A phenylalanine on a loop of the target offers a binder both an aromatic ring to lean against and a backbone to pair with. That loop and a nearby helix form the site studied here, on the ribbon-helix-helix protein CopG domain-containing protein from Limosilactobacillus. The binder is a 118-residue nanobody. All structures and binding outcomes here are computed rather than measured.

Target sequence: MPKQTTIRLPIELTQSVDELAERLGFSRSDIIKTAILRYLLTDRLNDFNETTVGSGNFVRTVIYLNDNLKGYLKQLSSATNTSINALIIYATLKTCDHYSKLLTELGL

Starting nanobody: EVQLVESGGGLVQPGGSLRLSCTASGMTGSIAAMGWYRQAPGNQRELAATILGGGKLKYADSVKGRFTISRDKNTVYLQMNSLKPEDTAVYYCHLVSLSSGLTILEYWGQGTQVTVSS

Predicted starting complex, target first:
Amino acid sequence: MPKQTTIRLPIELTQSVDELAERLGFSRSDIIKTAILRYLLTDRLNDFNETTVGSGNFVRTVIYLNDNLKGYLKQLSSATNTSINALIIYATLKTCDHYSKLLTELGL
Amino acid sequence: EVQLVESGGGLVQPGGSLRLSCTASGMTGSIAAMGWYRQAPGNQRELAATILGGGKLKYADSVKGRFTISRDKNTVYLQMNSLKPEDTAVYYCHLVSLSSGLTILEYWGQGTQVTVSS
């Protein structure tokens, strides 16, 4: 069974996620899980980074991850000295940037 | 096979400087992070400095302002200035990569001794 995972996202990023979620008919959690799959489960991490977003205010968000995916994120976090929260922020930023541009191009 | 070749260690007086280098050969995947850990006698191995694949520099608090990490392709450098006896340790190059099967791979050098002694 998937386990509850609590993350803290910058409020500015959360606003971008919620906007994208509304445009796509997805939940906030769906966007974040898509981001993890696309940007953290890849054989190319040559642009992986840790980025400061916004003014420093955060929103608590819950997502559900199975044990295998959570274990992978823990290993990546430990190996890169980057918190799971920071990994998810990175992936979510990339996802919002990518899909917001794509939807604009398509007139959606 | 990935191999890490380290150099630059040695004996210096307090206040001195050393520059470590480490070159990775045999790489087939992306570099998620590359940097340096250190281990003093009787202590656990701890981060000194690392560079993430996208360029973010991360330092242990104990070395901030004194150590500078940089990377050129598959080579990472650690410039260690204002060295203190507390910096005495074996310094290990550390590389984090992914295989094509999404396996996180961590590679370690054999270590180079840094000794800061008056």

Numbering runs sequentially along each chain, not by an antibody scheme. At the outset, the nanobody's CDR2 meets that phenylalanine, target Phe48, while CDR1 rests on target Leu45 and Asn46. CDR3 reaches from target Leu41 to the helix carrying Tyr72, and the framework holds target Asn81. Each round applies its swaps to the current lead, the best design so far.

Round 1 tries Leu52→Gly and Leu102→Gln, and my prediction is that they weaken binding greatly. In the current lead, Leu52 of CDR2 lies against target Phe48, Asn49 and Thr80, and Leu102 of CDR3 against target Leu41 and Thr42. The variant has no reliable modelled pose. Losing hydrophobic surface is a plausible cause, but neither swap can be singled out.

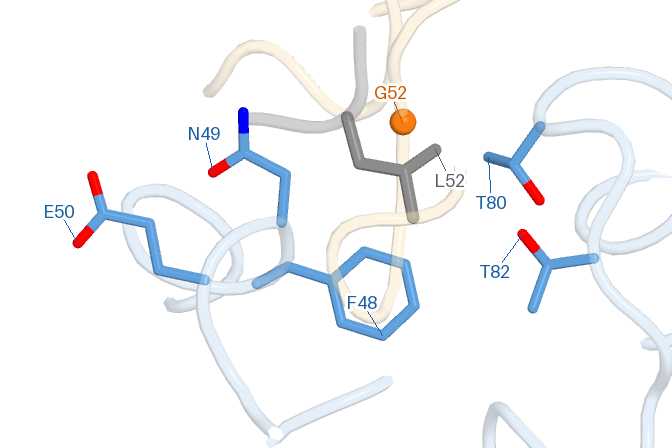
Leu52→Gly near target Phe48, Asn49 and Thr80, with the old residue gray, the new one orange and the target's residues blue. Dashes in these pictures mark polar contacts in a single prediction; the discussion ignores those that don't recur across predictions.

In round 2, the Leu52→Phe and Ile104→Ala variant is predicted to bind far worse. Ile104 of CDR3 normally covers Tyr72, Gln75 and Leu76 on the target helix. Alanine may leave that patch bare, and phenylalanine may crowd the target loop, but the variant's placement is too uncertain to tell.

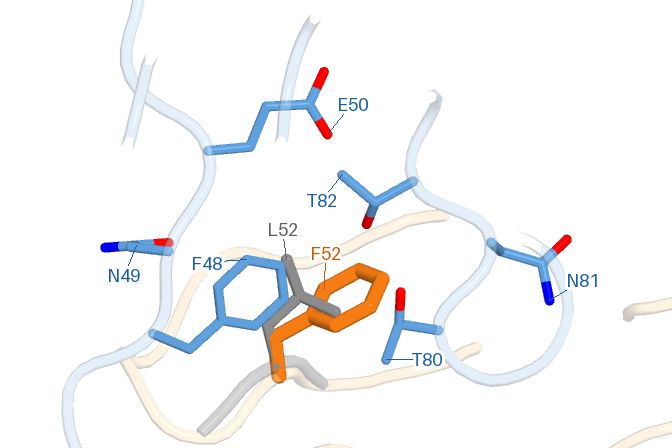
Leu52→Phe laid onto the earlier pose, beside target Phe48, Asn49 and Thr80.

Round 3 brings Leu98→Ser and Ser99→Gly in CDR3. Put simply, the binder is expected to stick more tightly. Position 98 trades target Leu45 for Thr42, and the faint contact at position 99 moves from target Asp43 to Thr42. Binder Leu102 also gains target Tyr72. Smaller residues may let CDR3 settle differently, and both swaps enter the current lead.

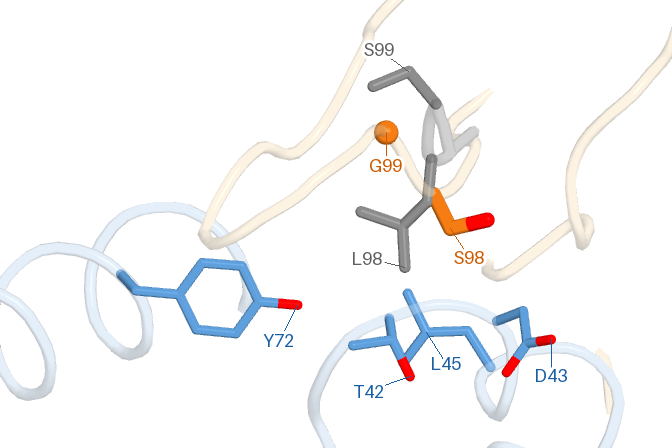
Leu98→Ser and Ser99→Gly with target Thr42, Asp43, Leu45 and Tyr72.

In round 4, I expect Ala32→Val and Gly55→Ala to weaken binding sharply. In CDR1, Ala32 rests on target Leu45, whereas valine only grazes Leu45, Leu76 and Thr80. In CDR2, position 55 loses its light touch on target Asn49. Binder Lys58 gains a hydrogen bond to target Thr82, but binder Ser30, Ala33 and Leu52 lose target Asn46, Thr80 and Asn49, respectively. The fit seems to loosen broadly, and the pair is dropped.

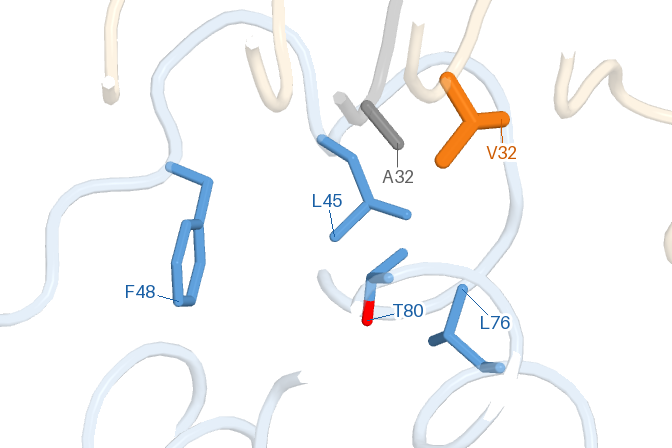
Ala32→Val with target Leu45, Phe48, Leu76 and Thr80.

For the Ser30→Asp and Gly53→Ser variant of round 5, the modelled interface binds better. Asp30 in CDR1 keeps serine's contacts with target Leu45 and Asn46. In CDR2, Gly53 pairs with the backbone of target Phe48, while Ser53 hydrogen-bonds to the backbones of both Leu45 and Phe48 and nestles against Asn46. This richer bonding may explain the gain, although binder Ala33 leaves target Thr80. Both swaps carry forward.

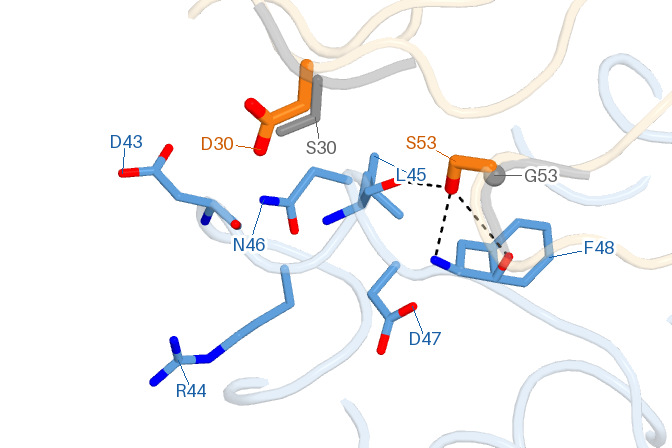
Ser30→Asp and Gly53→Ser with target Leu45, Asn46 and Phe48.

Round 6 tests Ser98→Asp and Leu102→Ala. In short, the predicted grip is much looser. In the current lead, Ser98 only brushes target Leu45, while Leu102 sits against target Leu41, Asn68 and Tyr72. No dependable pose emerges, so the added charge, the shortened side chain or both could be responsible.

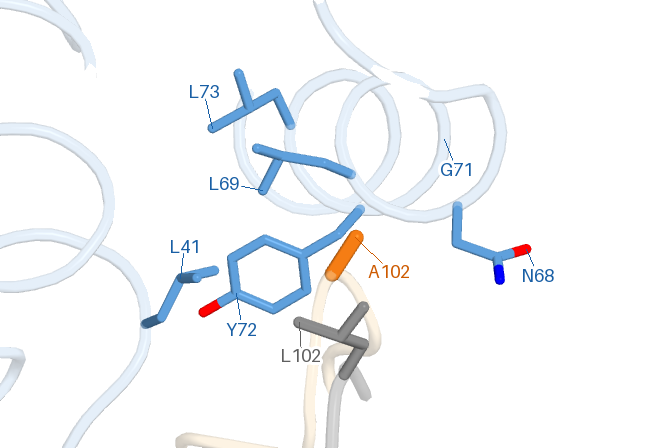
Leu102→Ala laid onto the earlier pose, near target Leu41, Asn68 and Tyr72.

Round 7 pairs Leu52→Tyr with Ser53→Ile, and my prediction is weaker binding. The pose shifts, taking position 52 from target Phe48 and Asn49 to Ala79, Thr80 and Asn81. Ile53 meets target Leu45 and Thr80 but lacks serine's hydroxyl, and the hydrogen bonds there disappear. Binder Tyr37 also loses its bond to target Asn81. New CDR1 contacts apparently fail to compensate.

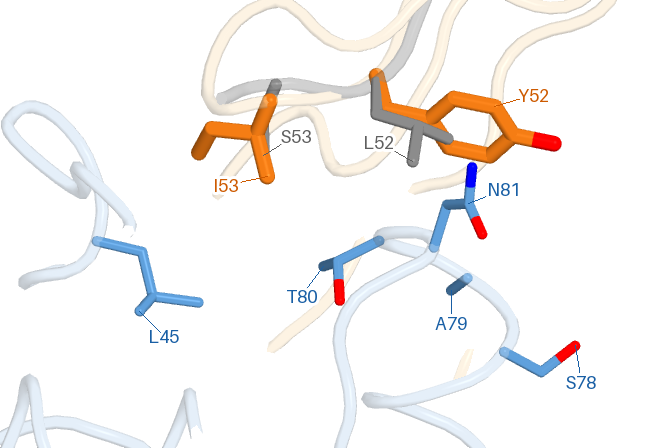
Leu52→Tyr and Ser53→Ile near target Leu45, Ala79, Thr80 and Asn81, with the old binder laid onto the new pose.

With Ala32→Ser and Leu102→Val in round 8, the interface is computed to bind far worse. Ser32 scarcely reaches target Leu45, and Val102 keeps target Leu41 and Tyr72 but loses Asn68. Binder Leu52 exchanges target Asn49 for Thr80, Asp30 leaves target Asn46, and Ser53 loses its bond to target Phe48. Modest swaps can apparently disturb contacts in another CDR.

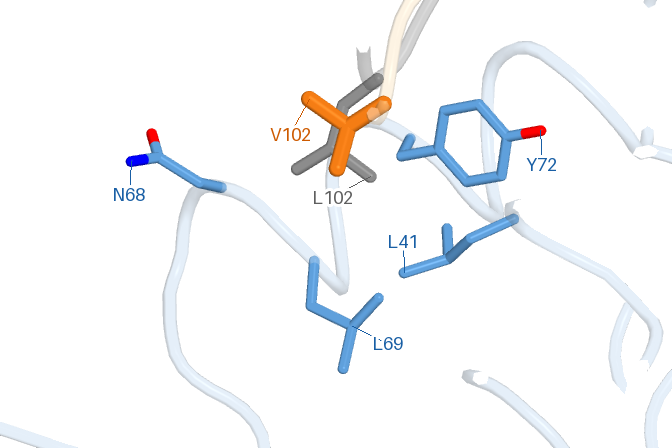
Leu102→Val with target Leu41, Asn68, Leu69 and Tyr72.

Round 9 introduces Ser53→Glu and Leu102→His. Put simply, the binder is predicted to stick far less tightly. It cannot be placed with confidence. Glutamate may be too long for serine's niche along the target backbone, and histidine too polar for target Leu41 and Tyr72.

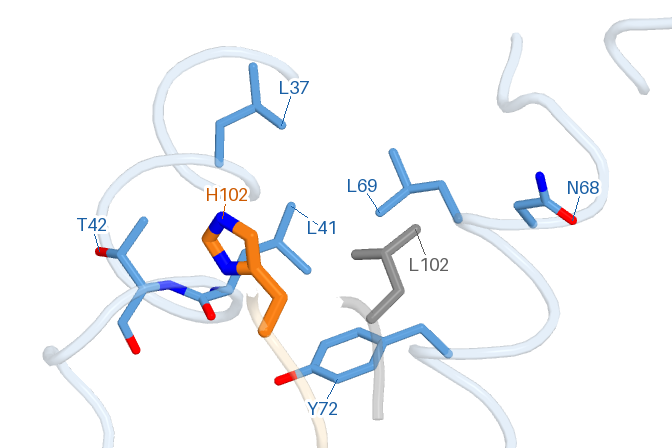
Leu102→His laid onto the earlier pose, near target Leu41, Asn68 and Tyr72.

In round 10, I expect Gly54→Pro and Gly55→Asp to weaken binding severely. Gly54 of CDR2 hydrogen-bonds through its backbone to target Phe48 and Asn49, whereas proline merely skims Asn46. Proline has no amide hydrogen and restricts backbone shape, which could explain the lost bonds. Asp55, like the glycine before it, hardly engages target Phe48 and Asn49.

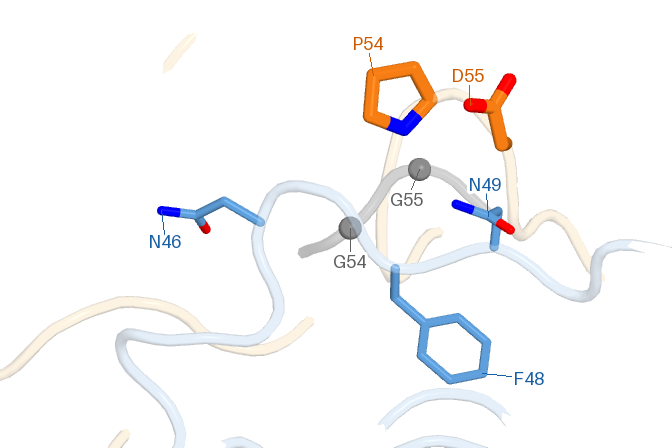
Gly54→Pro and Gly55→Asp near target Asn46, Phe48 and Asn49, with the old binder laid onto the new pose.

For the Leu52→Ile and Glu106→Ile variant of round 11, predicted binding is far worse. Beforehand, Leu52 contacts target Phe48 and Asn49, and Glu106 of CDR3 contacts target Ala79. Isoleucine branches closer to the backbone and may fit poorly at either position, but without a trustworthy pose the cause stays open.

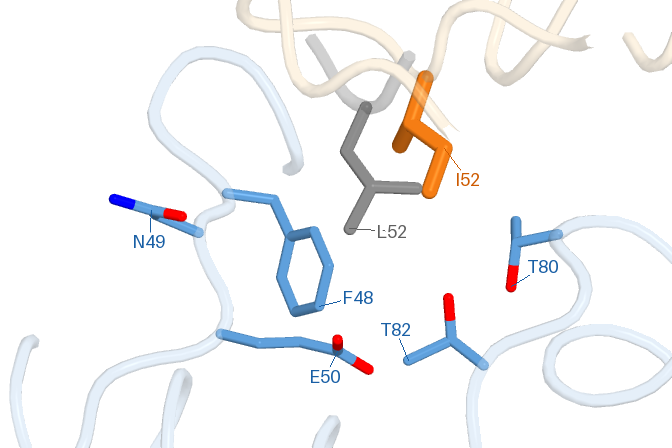
Leu52→Ile with target Phe48, Asn49 and Thr80.

Round 12 makes the swaps Asp30→Tyr and Ser53→Leu. In plain terms, the expected hold is much weaker. Both original residues lie along target Leu45 and Asn46, and both replacements are bulkier. Crowding and the loss of serine's hydroxyl are reasonable suspects, though the model settles on no clear arrangement.

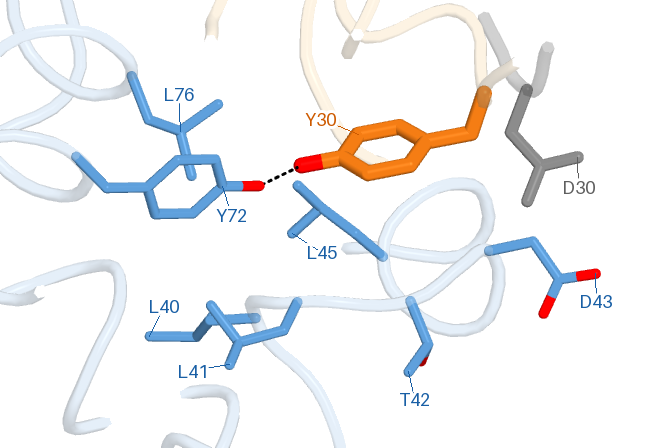
Asp30→Tyr with target Leu41, Thr42, Asp43 and Leu45.

Round 13 combines Ser53→Asp and Leu102→Ala, and I predict a large loss of binding. Asp53 gives up serine's hydrogen bonds and only grazes target Leu45, Asp47 and Phe48, perhaps because a carboxylate cannot donate to backbone carbonyls. Ala102 retains target Leu41 but falls short of Asn68 and Tyr72.

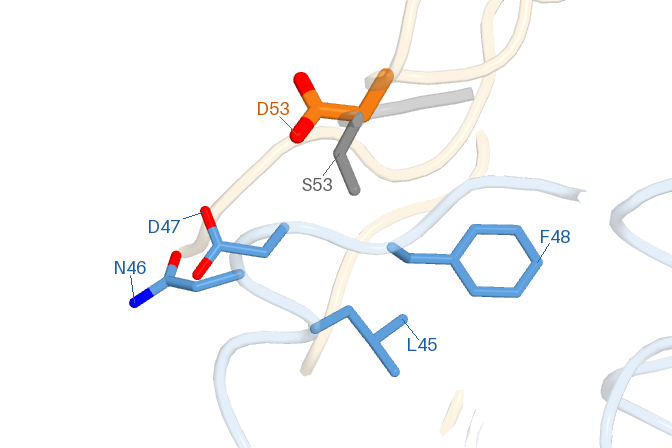
Ser53→Asp with target Leu45, Asn46, Asp47 and Phe48.

For the Ala32→Val and Leu105→Pro variant of round 14, the computed interface binds better. Val32 keeps target Leu45 and adds Thr42. In CDR3, Leu105 has no lasting contact, while proline lightly touches target Thr42. Binder Lys58 also comes to rest on target Thr82. The same valine appears in round 4 with the opposite result, so its partner swap or the surrounding sequence probably matters. Both swaps join the current lead.

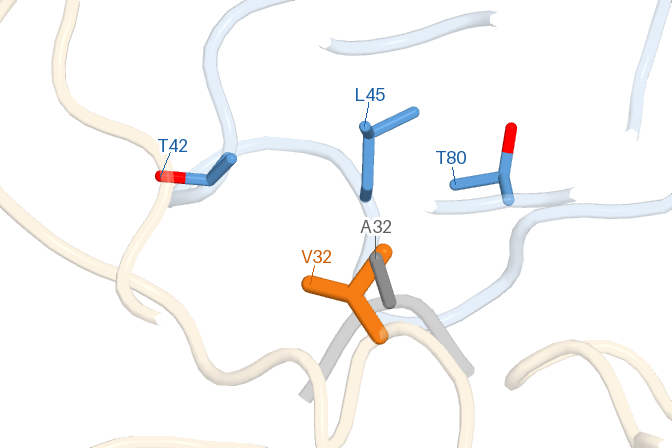
Ala32→Val with target Thr42, Leu45 and Thr80.

Round 15 tries Ile104→Val and Glu106→Gln. Put simply, the binder is predicted to stick about as before. Val104 loses target Thr42 but still covers Tyr72, Gln75 and Leu76, and Gln106 stays on target Ala79. Preserving the helix contacts seems sufficient, even without the charge. The current lead stands.

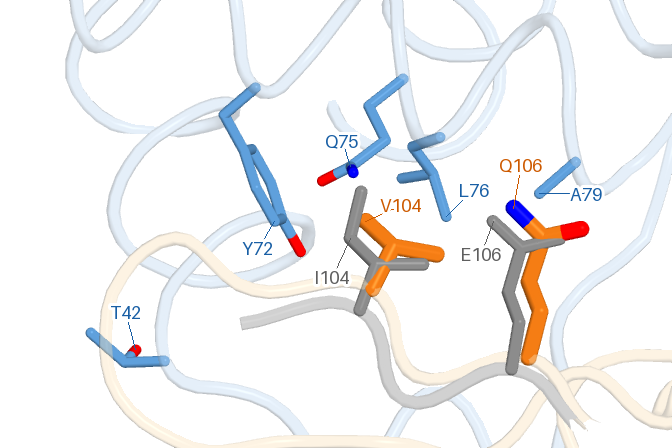
Ile104→Val and Glu106→Gln with target Thr42, Tyr72, Gln75, Leu76 and Ala79.

In round 16, I expect His94→Lys and Gly99→Leu, both in CDR3, to weaken binding. Lysine turns histidine's glancing contact with target Ala79 into a hydrogen bond to its backbone. However, Gly99 in the current lead bonds through its own backbone to target Thr42, and leucine makes no stable contact. That loss may outweigh the gain.

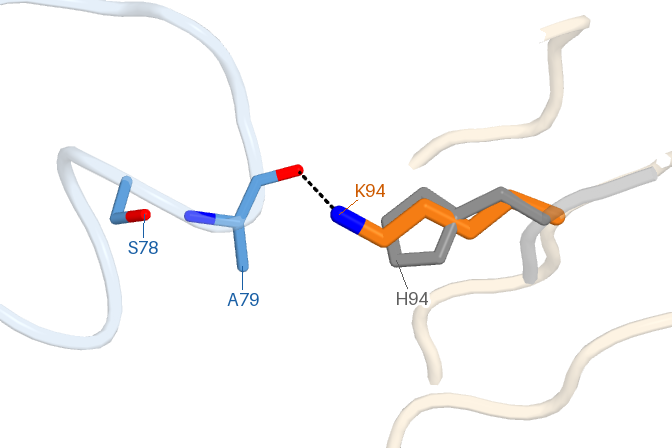
His94→Lys with target Ser78 and Ala79.

The best design overall comes from round 14 and carries Ser30→Asp, Ala32→Val, Gly53→Ser, Leu98→Ser, Ser99→Gly and Leu105→Pro. It is predicted to bind far better than the start, with a confidently modelled interface.

Final sequence: EVQLVESGGGLVQPGGSLRLSCTASGMTGDIVAMGWYRQAPGNQRELAATILSGGKLKYADSVKGRFTISRDKNTVYLQMNSLKPEDTAVYYCHLVSSGSGLTIPEYWGQGTQVTVSS

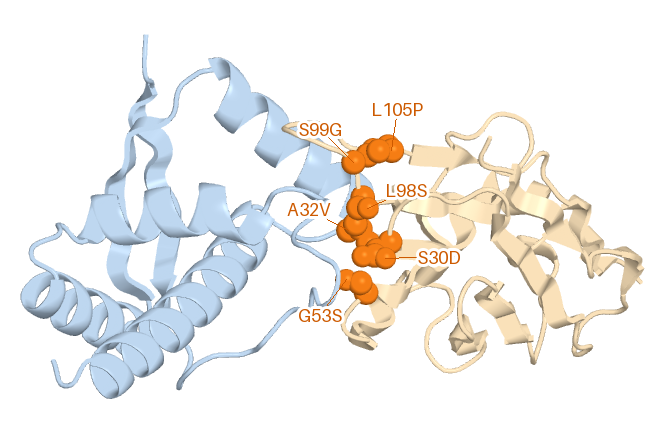
The whole final complex, with the target pale blue, the binder pale orange and side chains that differ from the start as orange spheres.

Against this target, the predictions favor a CDR2 that follows the loop around target Phe48, with leucine at binder position 52 for packing, serine at 53 for hydrogen bonds and glycine at 54 for backbone pairing. In CDR1, they favor Asp30 beside target Asn46 and a small hydrophobic residue at 32 on target Leu45, with valine succeeding alongside Pro105. Binder Tyr37, Leu47 and Lys58 hold target Asn81, and Lys58 forms a salt bridge with target Glu50, although no round varies them.

In CDR3, the predictions favor small residues at 98 and 99 near target Thr42 and Asp43, leucine at 102 on target Tyr72, and isoleucine or valine at 104 on the helix. Position 106 accepts glutamate or glutamine. They disfavor variants that replace Leu52 or Leu102, put bulk or negative charge at 53, or replace the glycines at 54, 55 and 99. Because every swap comes with a partner, each of these single-position preferences remains an inference.